Substitutions in a minibinder against an IS110-like transposase protein

The target is the transposase IS110-like N-terminal domain-containing protein from Pseudomonadota.

Target sequence: MKDQEEKAMKEVSIIGVDLAKQVFQLHGATAGGEVVFRKGLSRKQFLASMQMHPGCFVAMDACATAHHRARTLAAIGHEVRLIAPKFVKPYLKNQKNDMADAEAIAEAASRPTMRFVEVKTPEQQGLGMIFRLRELLVGQRTQTINALRGHLAEFGLVAAKGRENVDKLRAALEPVSQPL

Starting binder sequence: GIEELAEQIVEKAREIQKAGIDDEELAALTFEIIIKTHERNLTDSQVTELVDELMDEAEDSSEELIEFLVLFIEIGKILSKEKIDELKEFVFN

Structure prediction before any mutation:
């Protein structure tokens, strides 16, 4: 039993991984698509198991933790590719079998024309989110600036676009100090 | 511990999900999670442990929220305090 698993892992060309909530499903196959192993691992068991496995091609669906787990697996020697869930769907057979999802991922990843999602660095993902947060705040500020410019144009003040021009408009509206 | 940190992050995430939160409050809570994670000086294995514990604590959360929480943890792990402060200033100024 142990000897067969060790030999089978050495022959594995691809592992399809379904990143479920409780138990990750693994489907190991040869380059020709022959099933070598199928097993379920808890999240905590998954990393330790993959550390024991020789570096190989690993395919996972691109879910919430996928980029984190892909970076972790790459750090220990695996070549990881992510597949958008919409591209896995055509290979699904029976939705009541968790092992079928991992098989579908492995099969989809074996197609020469499969377009993989690039594994992003945390900085790449973080910059996207940071830009999104700033766009939300700037959007409100931009709307306020545009509303102010519209009102001033209605009363005959000439205004140009942009924050710089809002500052000029504010200066134009401030009362003249009358010392003495 | 890691479990306590996961509970604190989930509590902040529930604040993010409250009705009536505005965009400025959302951004502020986001950076609270990032900074709190950074202050723990986690190892790479502890980050994975935190992600796994977060999945248990946030079982009912949307996949989008879980993705953001994992990202906040990773940003807090990899960036220097100076860089985090620069990003916060970029967002709010």
């Amino acid at each position: 039993m142990k000897d067969q698993e060790e030999k089978a892992m050495k022959e594995v060309s691809i592992i399809g991984v379904d990143l479920a909530k409780q138990v990750f499903q693994l489907h190991g196959a040869t380059a020709g698509g022959e099933v070598v192993f199928r097993k379920g691992l808890s999240r905590k068991q998954f990393l330790a198991s993959m550390q024991m496995h020789p570096g190989c091609f690993v395919a996972m669906d691109a879910c919430a933790t996928a980029h984190h787990r892909a970076r972790t697996l790459a750090a220990i020697g695996h070549e990881v590719r992510l597949i958008a869930p919409k591209f896995v769907k055509p290979y699904l057979k029976n939705q009541k079998n968790d092992m079928a999802d991992a098989e579908a991922i492995a099969e989809a990843a074996s197609r020469p024309t499969m377009r993989f999602v690039e594994v992003k660095t945390p900085e790449q993902q973080g910059l996207g989110m940071i830009f999104r947060l700033r766009e939300l705040l700037v959007g409100q500020r931009t709307q306020t600036i545009n509303a102010l410019r519209g009102h001033l144009a209605e009363f005959g003040l000439v205004a140009a676009k942009g924050r710089e021009n809002v500052d000029k408009l504010r200066a134009a509206l401030e009362p003249v100090s009358q010392p003495l | 511990g890691i479990e306590e940190l996961a509970e604190q992050i989930v509590e902040k995430a529930r604040e993010i999900q409250k009705a009536g939160i505005d965009d400025e409050e959302l951004a502020a809570l986001t950076f609270e999670i990032i900074i709190k994670t950074h202050e723990r000086n986690l190892t790479d294995s502890q980050v994975t442990e935190l992600v796994d514990e977060l999945m248990d604590e946030a079982e009912d959360s949307s996949e989008e929220l879980i993705e953001f929480l994992v990202l906040f943890i990773e940003i807090g792990k990899i960036l220097s305090k100076e860089k985090i402060d620069e990003l916060k200033e970029f967002v709010f100024n």

Every structure here is a computed model, and every verdict on binding is a prediction drawn from the modelled interface, not a measurement.

The first design, p.Asp56Glu + p.Phe90Glu, is worth a look because it impairs predicted binding relative to the starting binder. Originally, binder Asp56 forms a salt bridge with target Arg43, while binder Phe90 rests against target Ile130, Phe131 and Arg134. The variant has no reliable modelled position. Putting a charge on that largely nonpolar patch is a plausible cost, though either substitution could contribute. The starting binder remains the current lead.

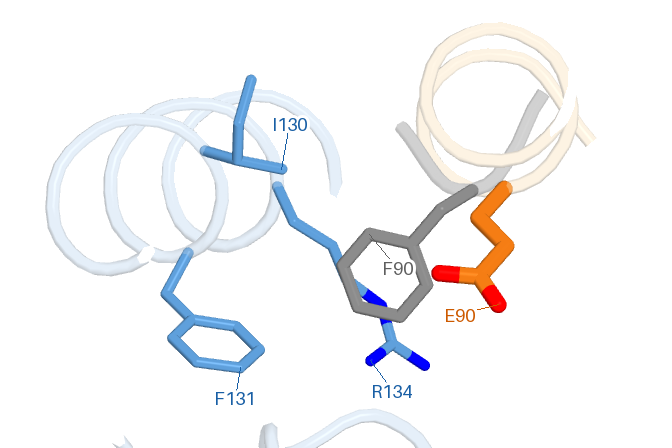
The p.Phe90Glu site, with the old side chain gray, the new one orange, and target Ile130, Phe131 and Arg134 blue. Here and below, any dashes link polar atoms that lie close in one sampled model; the description keeps to bonds found in a majority of the models.

Judged against the current lead, the p.Asp23Ser design has a firmer predicted hold on the target. In the binder's second helix, Asp23 lies against target Leu136 and Leu137. Serine keeps the Leu137 contact, and elsewhere binder Val91 gains one with target Arg134. A small, neutral side chain may be easier to accommodate beside leucines than a carboxylate. This design becomes the current lead.

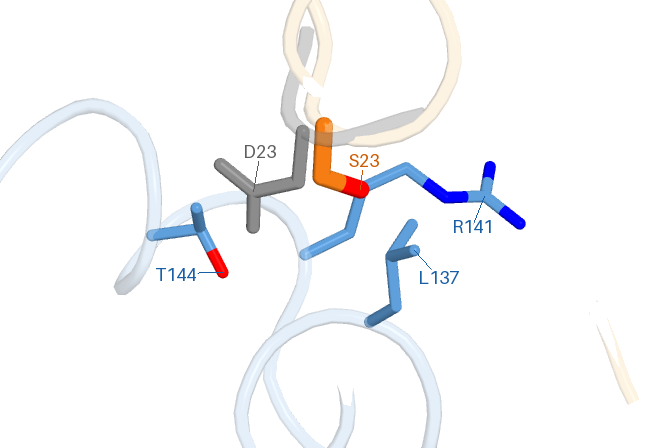
The p.Asp23Ser site with target Leu137, Arg141 and Thr144, the old binder overlaid on the new pose.

Next it is p.Glu67Phe whose consequences are examined: predicted binding worsens sharply. Glu67, in the binder's fourth helix, sits against Ala64 in a target loop. The variant cannot be placed with confidence, so it is only an inference that a rigid aromatic ring fits poorly where a flexible acid lay. The substitution is dropped.

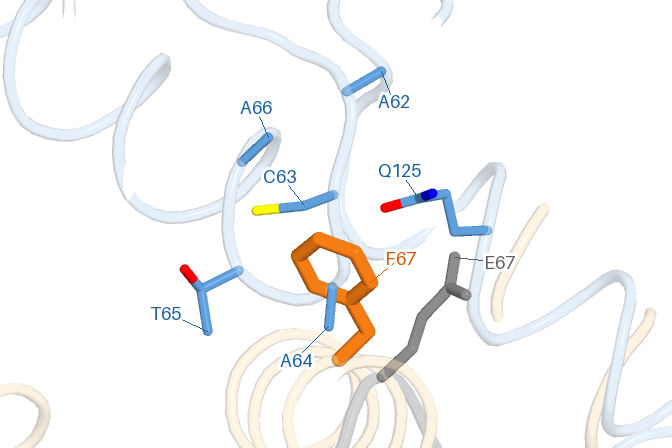
The p.Glu67Phe variant overlaid on the earlier pose, near target Cys63, Ala64, Thr65 and Gln125.

Following p.Ile78Ser + p.Phe90Glu, the complex is predicted to be much less stable. In the current lead, binder Ile78 meets target Pro122 and Glu123, and binder Phe90, on the fifth helix, meets target Phe131 and Arg134. No dependable arrangement emerges for the variant. Both substitutions trade hydrophobic bulk for polarity and probably sacrifice packing, but their shares cannot be separated. Neither is kept.

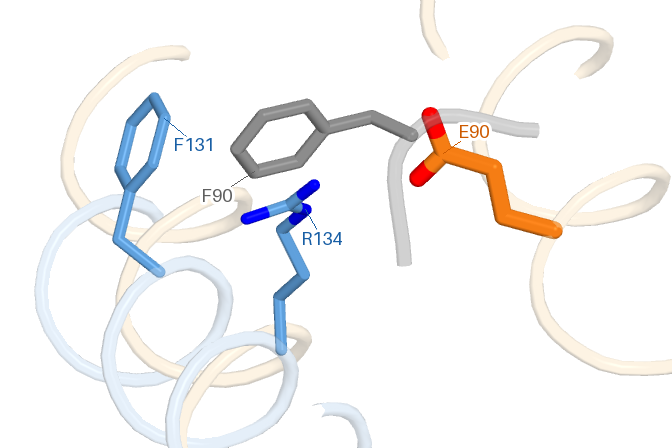
The p.Phe90Glu site with target Phe131 and Arg134, the variant overlaid on the earlier pose.

Under p.Met55Glu + p.Phe72Val, computed affinity goes down steeply. Met55, in the binder's third helix, leans on target Arg43, and Phe72, in its fourth, touches target Met129 and Ile130. Glutamate might seem a natural partner for arginine, but methionine can lie along arginine's nonpolar stem without burying a charge. With the variant's placement uncertain, neither substitution can be singled out, and both are discarded.

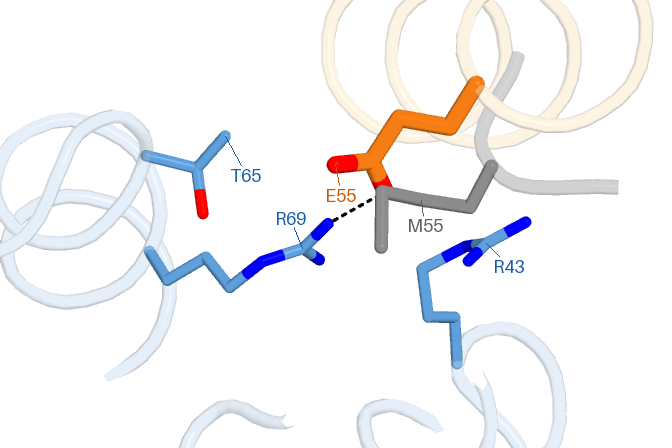
The p.Met55Glu site with target Arg43, Thr65 and Arg69.

The p.Ile75Asn design deserves attention because it greatly impairs predicted binding. Binder Ile75, on the fourth helix, covers target Gly126. Glycine has no side chain and leaves a shallow hollow on a helix, which a hydrophobic partner can fill. The variant yields no trustworthy complex, but asparagine would presumably lose water there without finding good hydrogen bonds. Isoleucine stays.

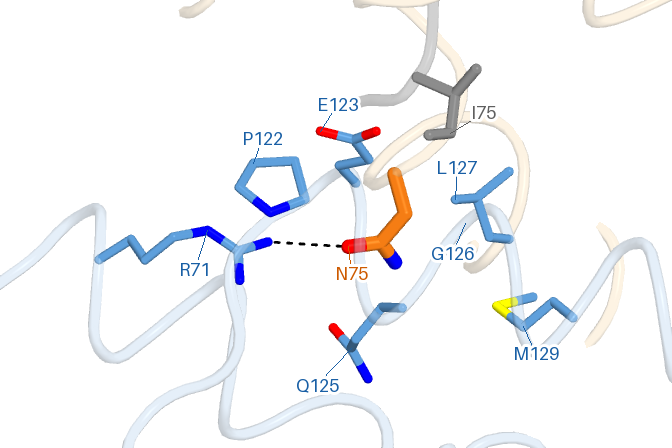
The p.Ile75Asn site with target residues including Pro122, Gly126 and Met129.

Compared with the current lead, the p.Ser23Ile design's predicted grip is far looser. Binder Ser23 touches target Leu137, so a hydrophobic replacement might look attractive, yet the variant finds no convincing position. Since serine also outranks aspartate, small size may matter here more than matching the neighboring leucine. Serine is retained.

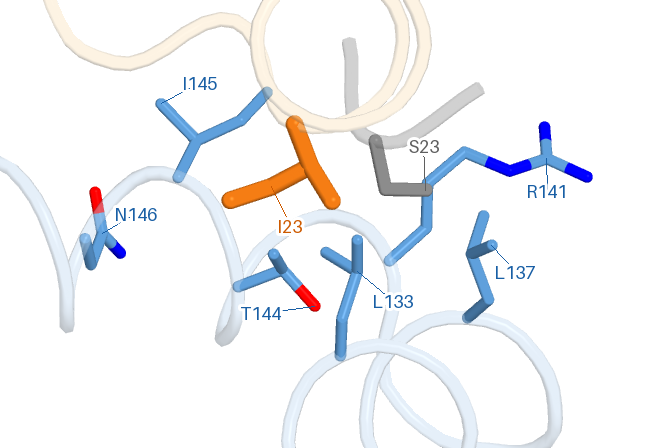
The p.Ser23Ile variant overlaid on the earlier pose, near target Leu133, Leu137 and Arg141.

With p.Thr48Gln, the consequence is that modelled binding worsens. Thr48, in the binder's third helix, hydrogen bonds to target His68. Glutamine can also form hydrogen bonds, but it carries its polar group farther from the backbone and may overshoot the histidine. Its contacts are too uncertain to confirm this, and the current lead stands.

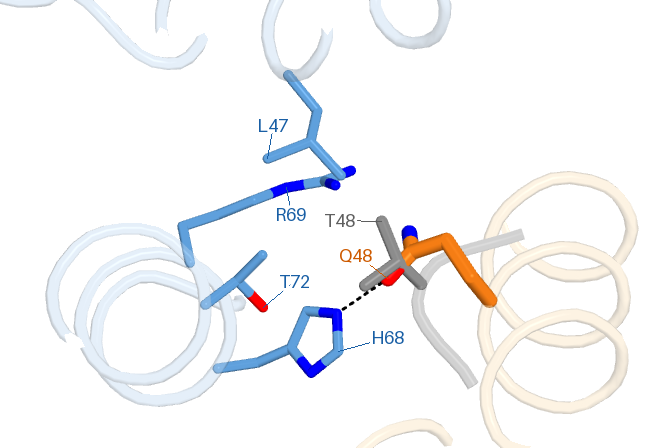
The p.Thr48Gln site with target Leu47, His68, Arg69 and Thr72.

After p.Glu67Ile, the modelled complex is far less stable. Binder Glu67 lies against target Ala64, whereas the isoleucine variant has no well-defined placement. Aromatic and branched hydrophobic side chains have now both fared badly, suggesting that this site favors glutamate's charge or flexibility. The substitution is set aside.

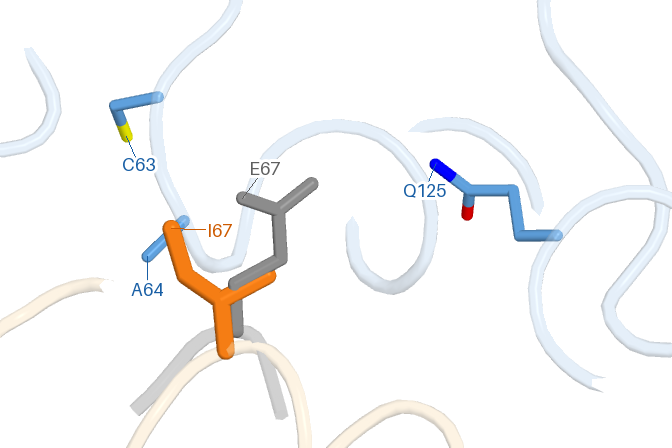
The p.Glu67Ile variant overlaid on the earlier pose, beside target Cys63, Ala64 and Gln125.

Under p.Leu71Ile, predicted affinity goes up. Leu71, in the binder's fourth helix, nestles against target Gln125 and Met129, and isoleucine keeps the same partners, so the contacts do not explain the gain. Branching closer to the backbone may simply give a snugger fit. This design, which also carries Ser23, becomes the current lead.

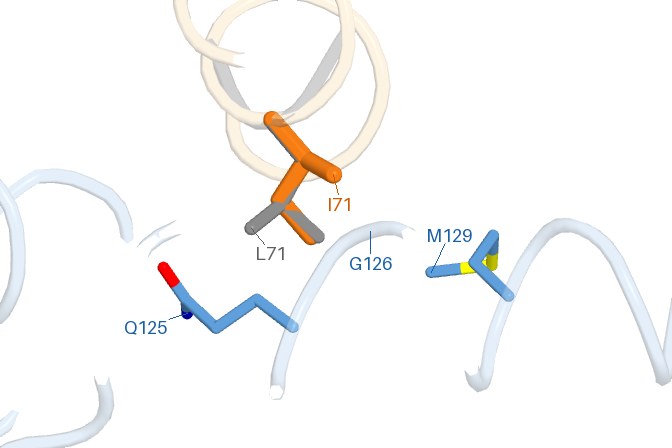
The p.Leu71Ile site with target Gln125, Gly126 and Met129.

The p.Glu67Asp design merits a look because it weakens predicted binding. Where glutamate rests on target Ala64, the shorter aspartate only grazes Ala64 and Thr65. Binder Ile66 also loses contact with target Ala64, and binder Glu63 exchanges its hydrogen bond to that residue's backbone for simple packing. A new salt bridge from binder Asp52 to target Arg43 apparently does not compensate. Reach seems to matter even when charge is preserved, and Glu67 stays.

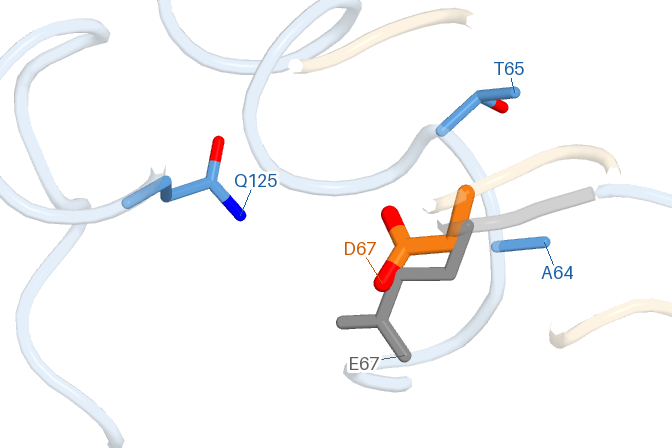
The p.Glu67Asp site with target Ala64, Thr65 and Gln125.

Set against the current lead, the p.Ser23Ile + p.Glu74Ile design is expected to hold the target much more loosely. Binder Ser23 now hydrogen bonds to target Gln140 while touching Leu136 and Leu137. Binder Glu74, on the fourth helix, hydrogen bonds to target His68 and forms a salt bridge with target Arg71. Isoleucine side chains can supply none of these polar interactions, and no credible complex is obtained. Because p.Ser23Ile was already very costly alone, the cost of losing Glu74 is unknown. Neither substitution is adopted.

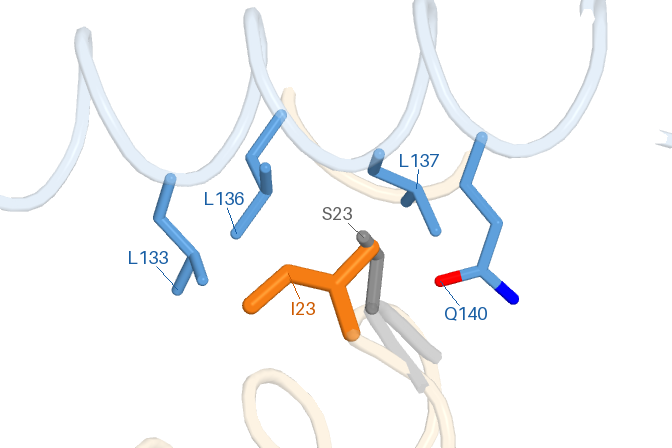
The p.Ser23Ile site with target Leu133, Leu136, Leu137 and Gln140, the variant overlaid on the earlier pose.

Now it is p.Asp56Glu alone that is examined: predicted binding worsens. Asp56, on the binder's third helix, forms salt bridges with target Arg43 and Lys44, while glutamate keeps only Arg43. The binder shifts, its Glu59 gaining a hydrogen bond to target Gln22 and its Glu24 losing a salt bridge to target Arg141. The extra length appears to disturb charge pairing both nearby and far away, and aspartate is kept.

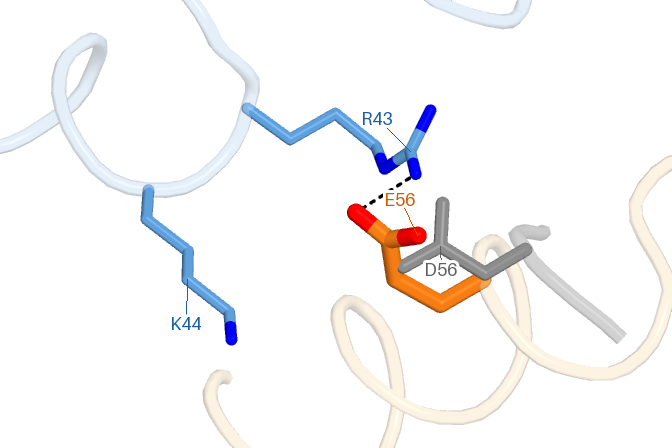
The p.Asp56Glu site with target Arg43 and Lys44.

Following p.Ala27Gly + p.Ile75Arg, the computed complex is much less stable. Ala27, in the binder's second helix, touches target Leu133, and binder Ile75 covers target Gly126; the variant's contacts cannot be assigned reliably. Glycine may loosen the helix, and arginine would bring a long, charged side chain into a close fit. Either could account for the loss, and neither is carried forward.

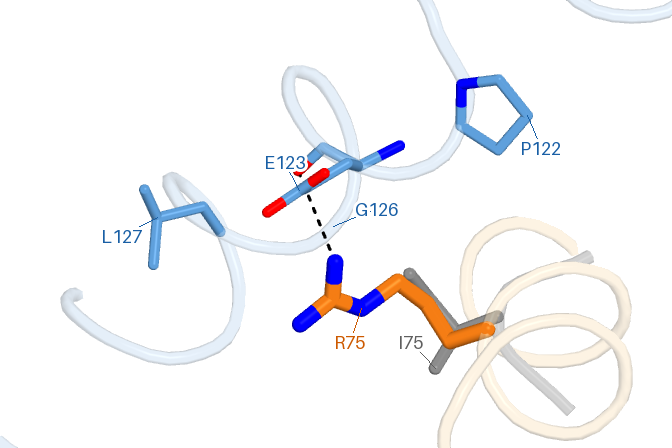
The p.Ile75Arg site with target Pro122, Glu123, Gly126 and Leu127.

Under p.Thr48Ser, expected affinity goes down. Binder Thr48 hydrogen bonds to target His68, but serine hardly reaches that residue despite keeping a hydroxyl. Threonine's methyl group may help orient the hydroxyl, which would fit the poorer showing of both the more mobile serine and the longer glutamine. The current lead is unchanged.

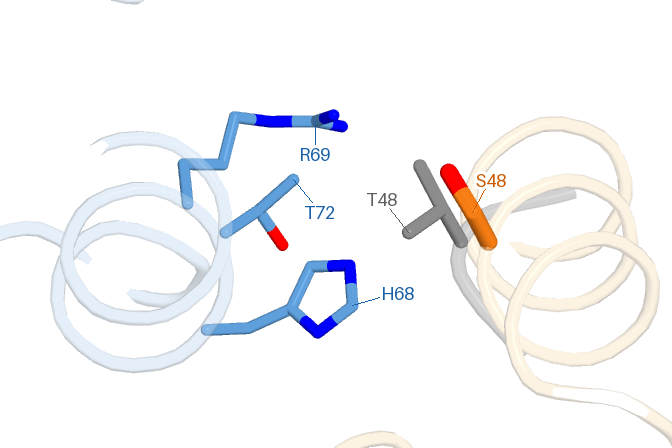
The p.Thr48Ser site with target His68, Arg69 and Thr72.

The p.Phe72Ala + p.Ile75Leu design is worth examining because it greatly improves predicted binding. Binder Phe72 presses on target Met129 and Ile130, whereas alanine only brushes Met129. Binder Leu75 covers target Gly126 as isoleucine did. Meanwhile, binder Thr30 and Phe68 gain contact with target Met129, and binder Phe31 with target Ile130. Binder Glu24 loses its contacts with target Leu137 and Arg141, and binder Ala27 parts from target Leu133.

Removing the ring may let neighboring side chains settle onto the target helix, and leucine may fit the glycine hollow better, but neither substitution is isolated. Both pass into the current lead.

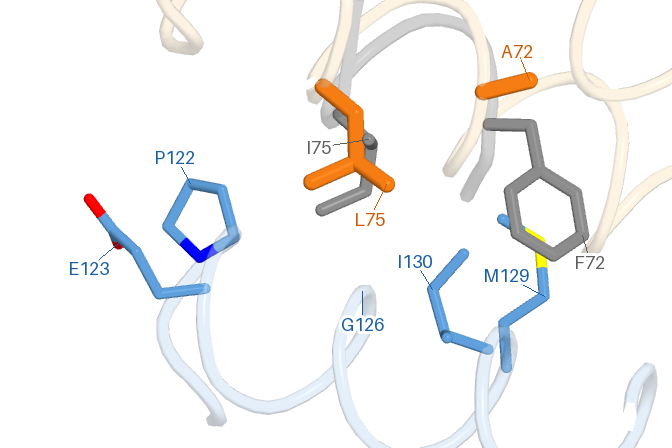
The p.Phe72Ala + p.Ile75Leu sites with target Pro122, Glu123, Gly126, Met129 and Ile130.

Judged against the current lead, the p.Asn93Ala design's predicted hold is neither appreciably firmer nor looser. Asn93, at the binder's C-terminus, makes only glancing contact with target Arg134. With alanine there, backbone hydrogen bonding to target Arg134 and Arg141 appears, but it may be worth little at a flexible, exposed chain end. The substitution is not retained.

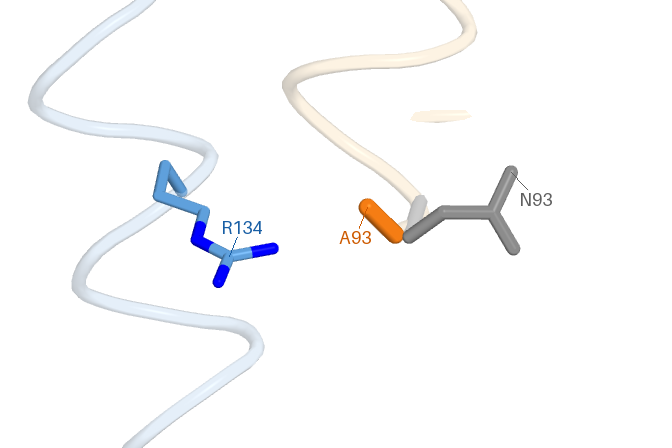
The p.Asn93Ala site with target Arg134.

For p.Ile66Val, the consequence is that predicted binding holds about level. Ile66, in the binder's fourth helix, touches target Ala64, and valine does the same. Isoleucine's additional carbon therefore seems to contribute little. The current lead keeps Ile66.

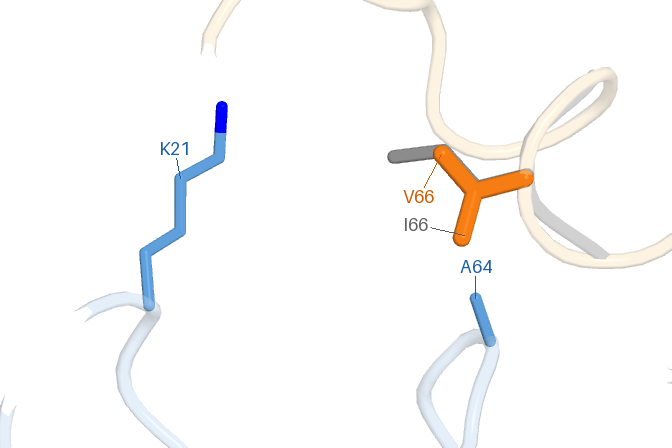
The p.Ile66Val site with target Lys21 and Ala64.

The best design overall carries p.Asp23Ser + p.Leu71Ile + p.Phe72Ala + p.Ile75Leu. Its interface is modelled with confidence, and its predicted binding is far better than the starting binder's.

Final binder sequence: GIEELAEQIVEKAREIQKAGIDSEELAALTFEIIIKTHERNLTDSQVTELVDELMDEAEDSSEELIEFLVIAIELGKILSKEKIDELKEFVFN

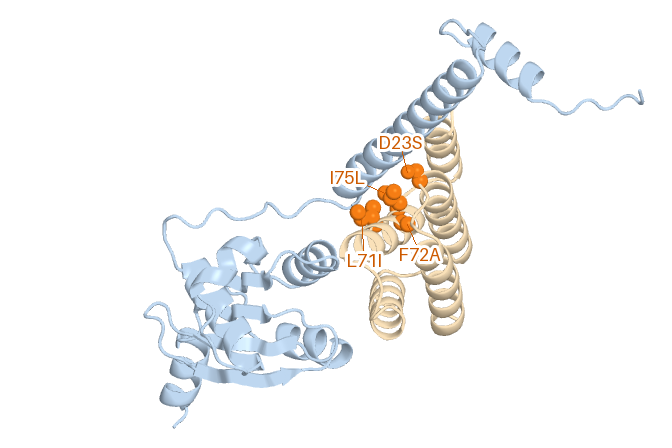
The whole final complex, with the target pale blue, the binder pale orange, and side chains that differ from the start as orange spheres.

The predictions favor a binder that lays well-fitted hydrophobic side chains along the target's helical surface from Pro122 to Leu137. In the best design, binder Ile71 meets target Gln125 and Met129, binder Leu75 covers target Gly126, and binder Ile78 meets target Pro122. Binder Phe31, Phe68 and Phe90 extend this packing between target Met129 and Arg134. More bulk is not always favored, since alanine at binder position 72 does well alongside Leu75.

Around this core, the predictions favor polar side chains of particular lengths: binder Ser23 for target Gln140, binder Thr48 for target His68, binder Asp56 for target Arg43, and binder Glu67 against the target's Ala64 loop. Binder Asp52 and Glu74 pair with target Arg69 and Arg71, respectively, though neither is tested alone. The models argue against large hydrophobic residues at binder positions 23 and 67, a polar residue at 75 and, on the evidence of paired substitutions only, polar residues at 78 and 90. They also disfavor even conservative substitutions at 48, 56 and 67, where keeping the functional group is not enough if its reach or orientation changes.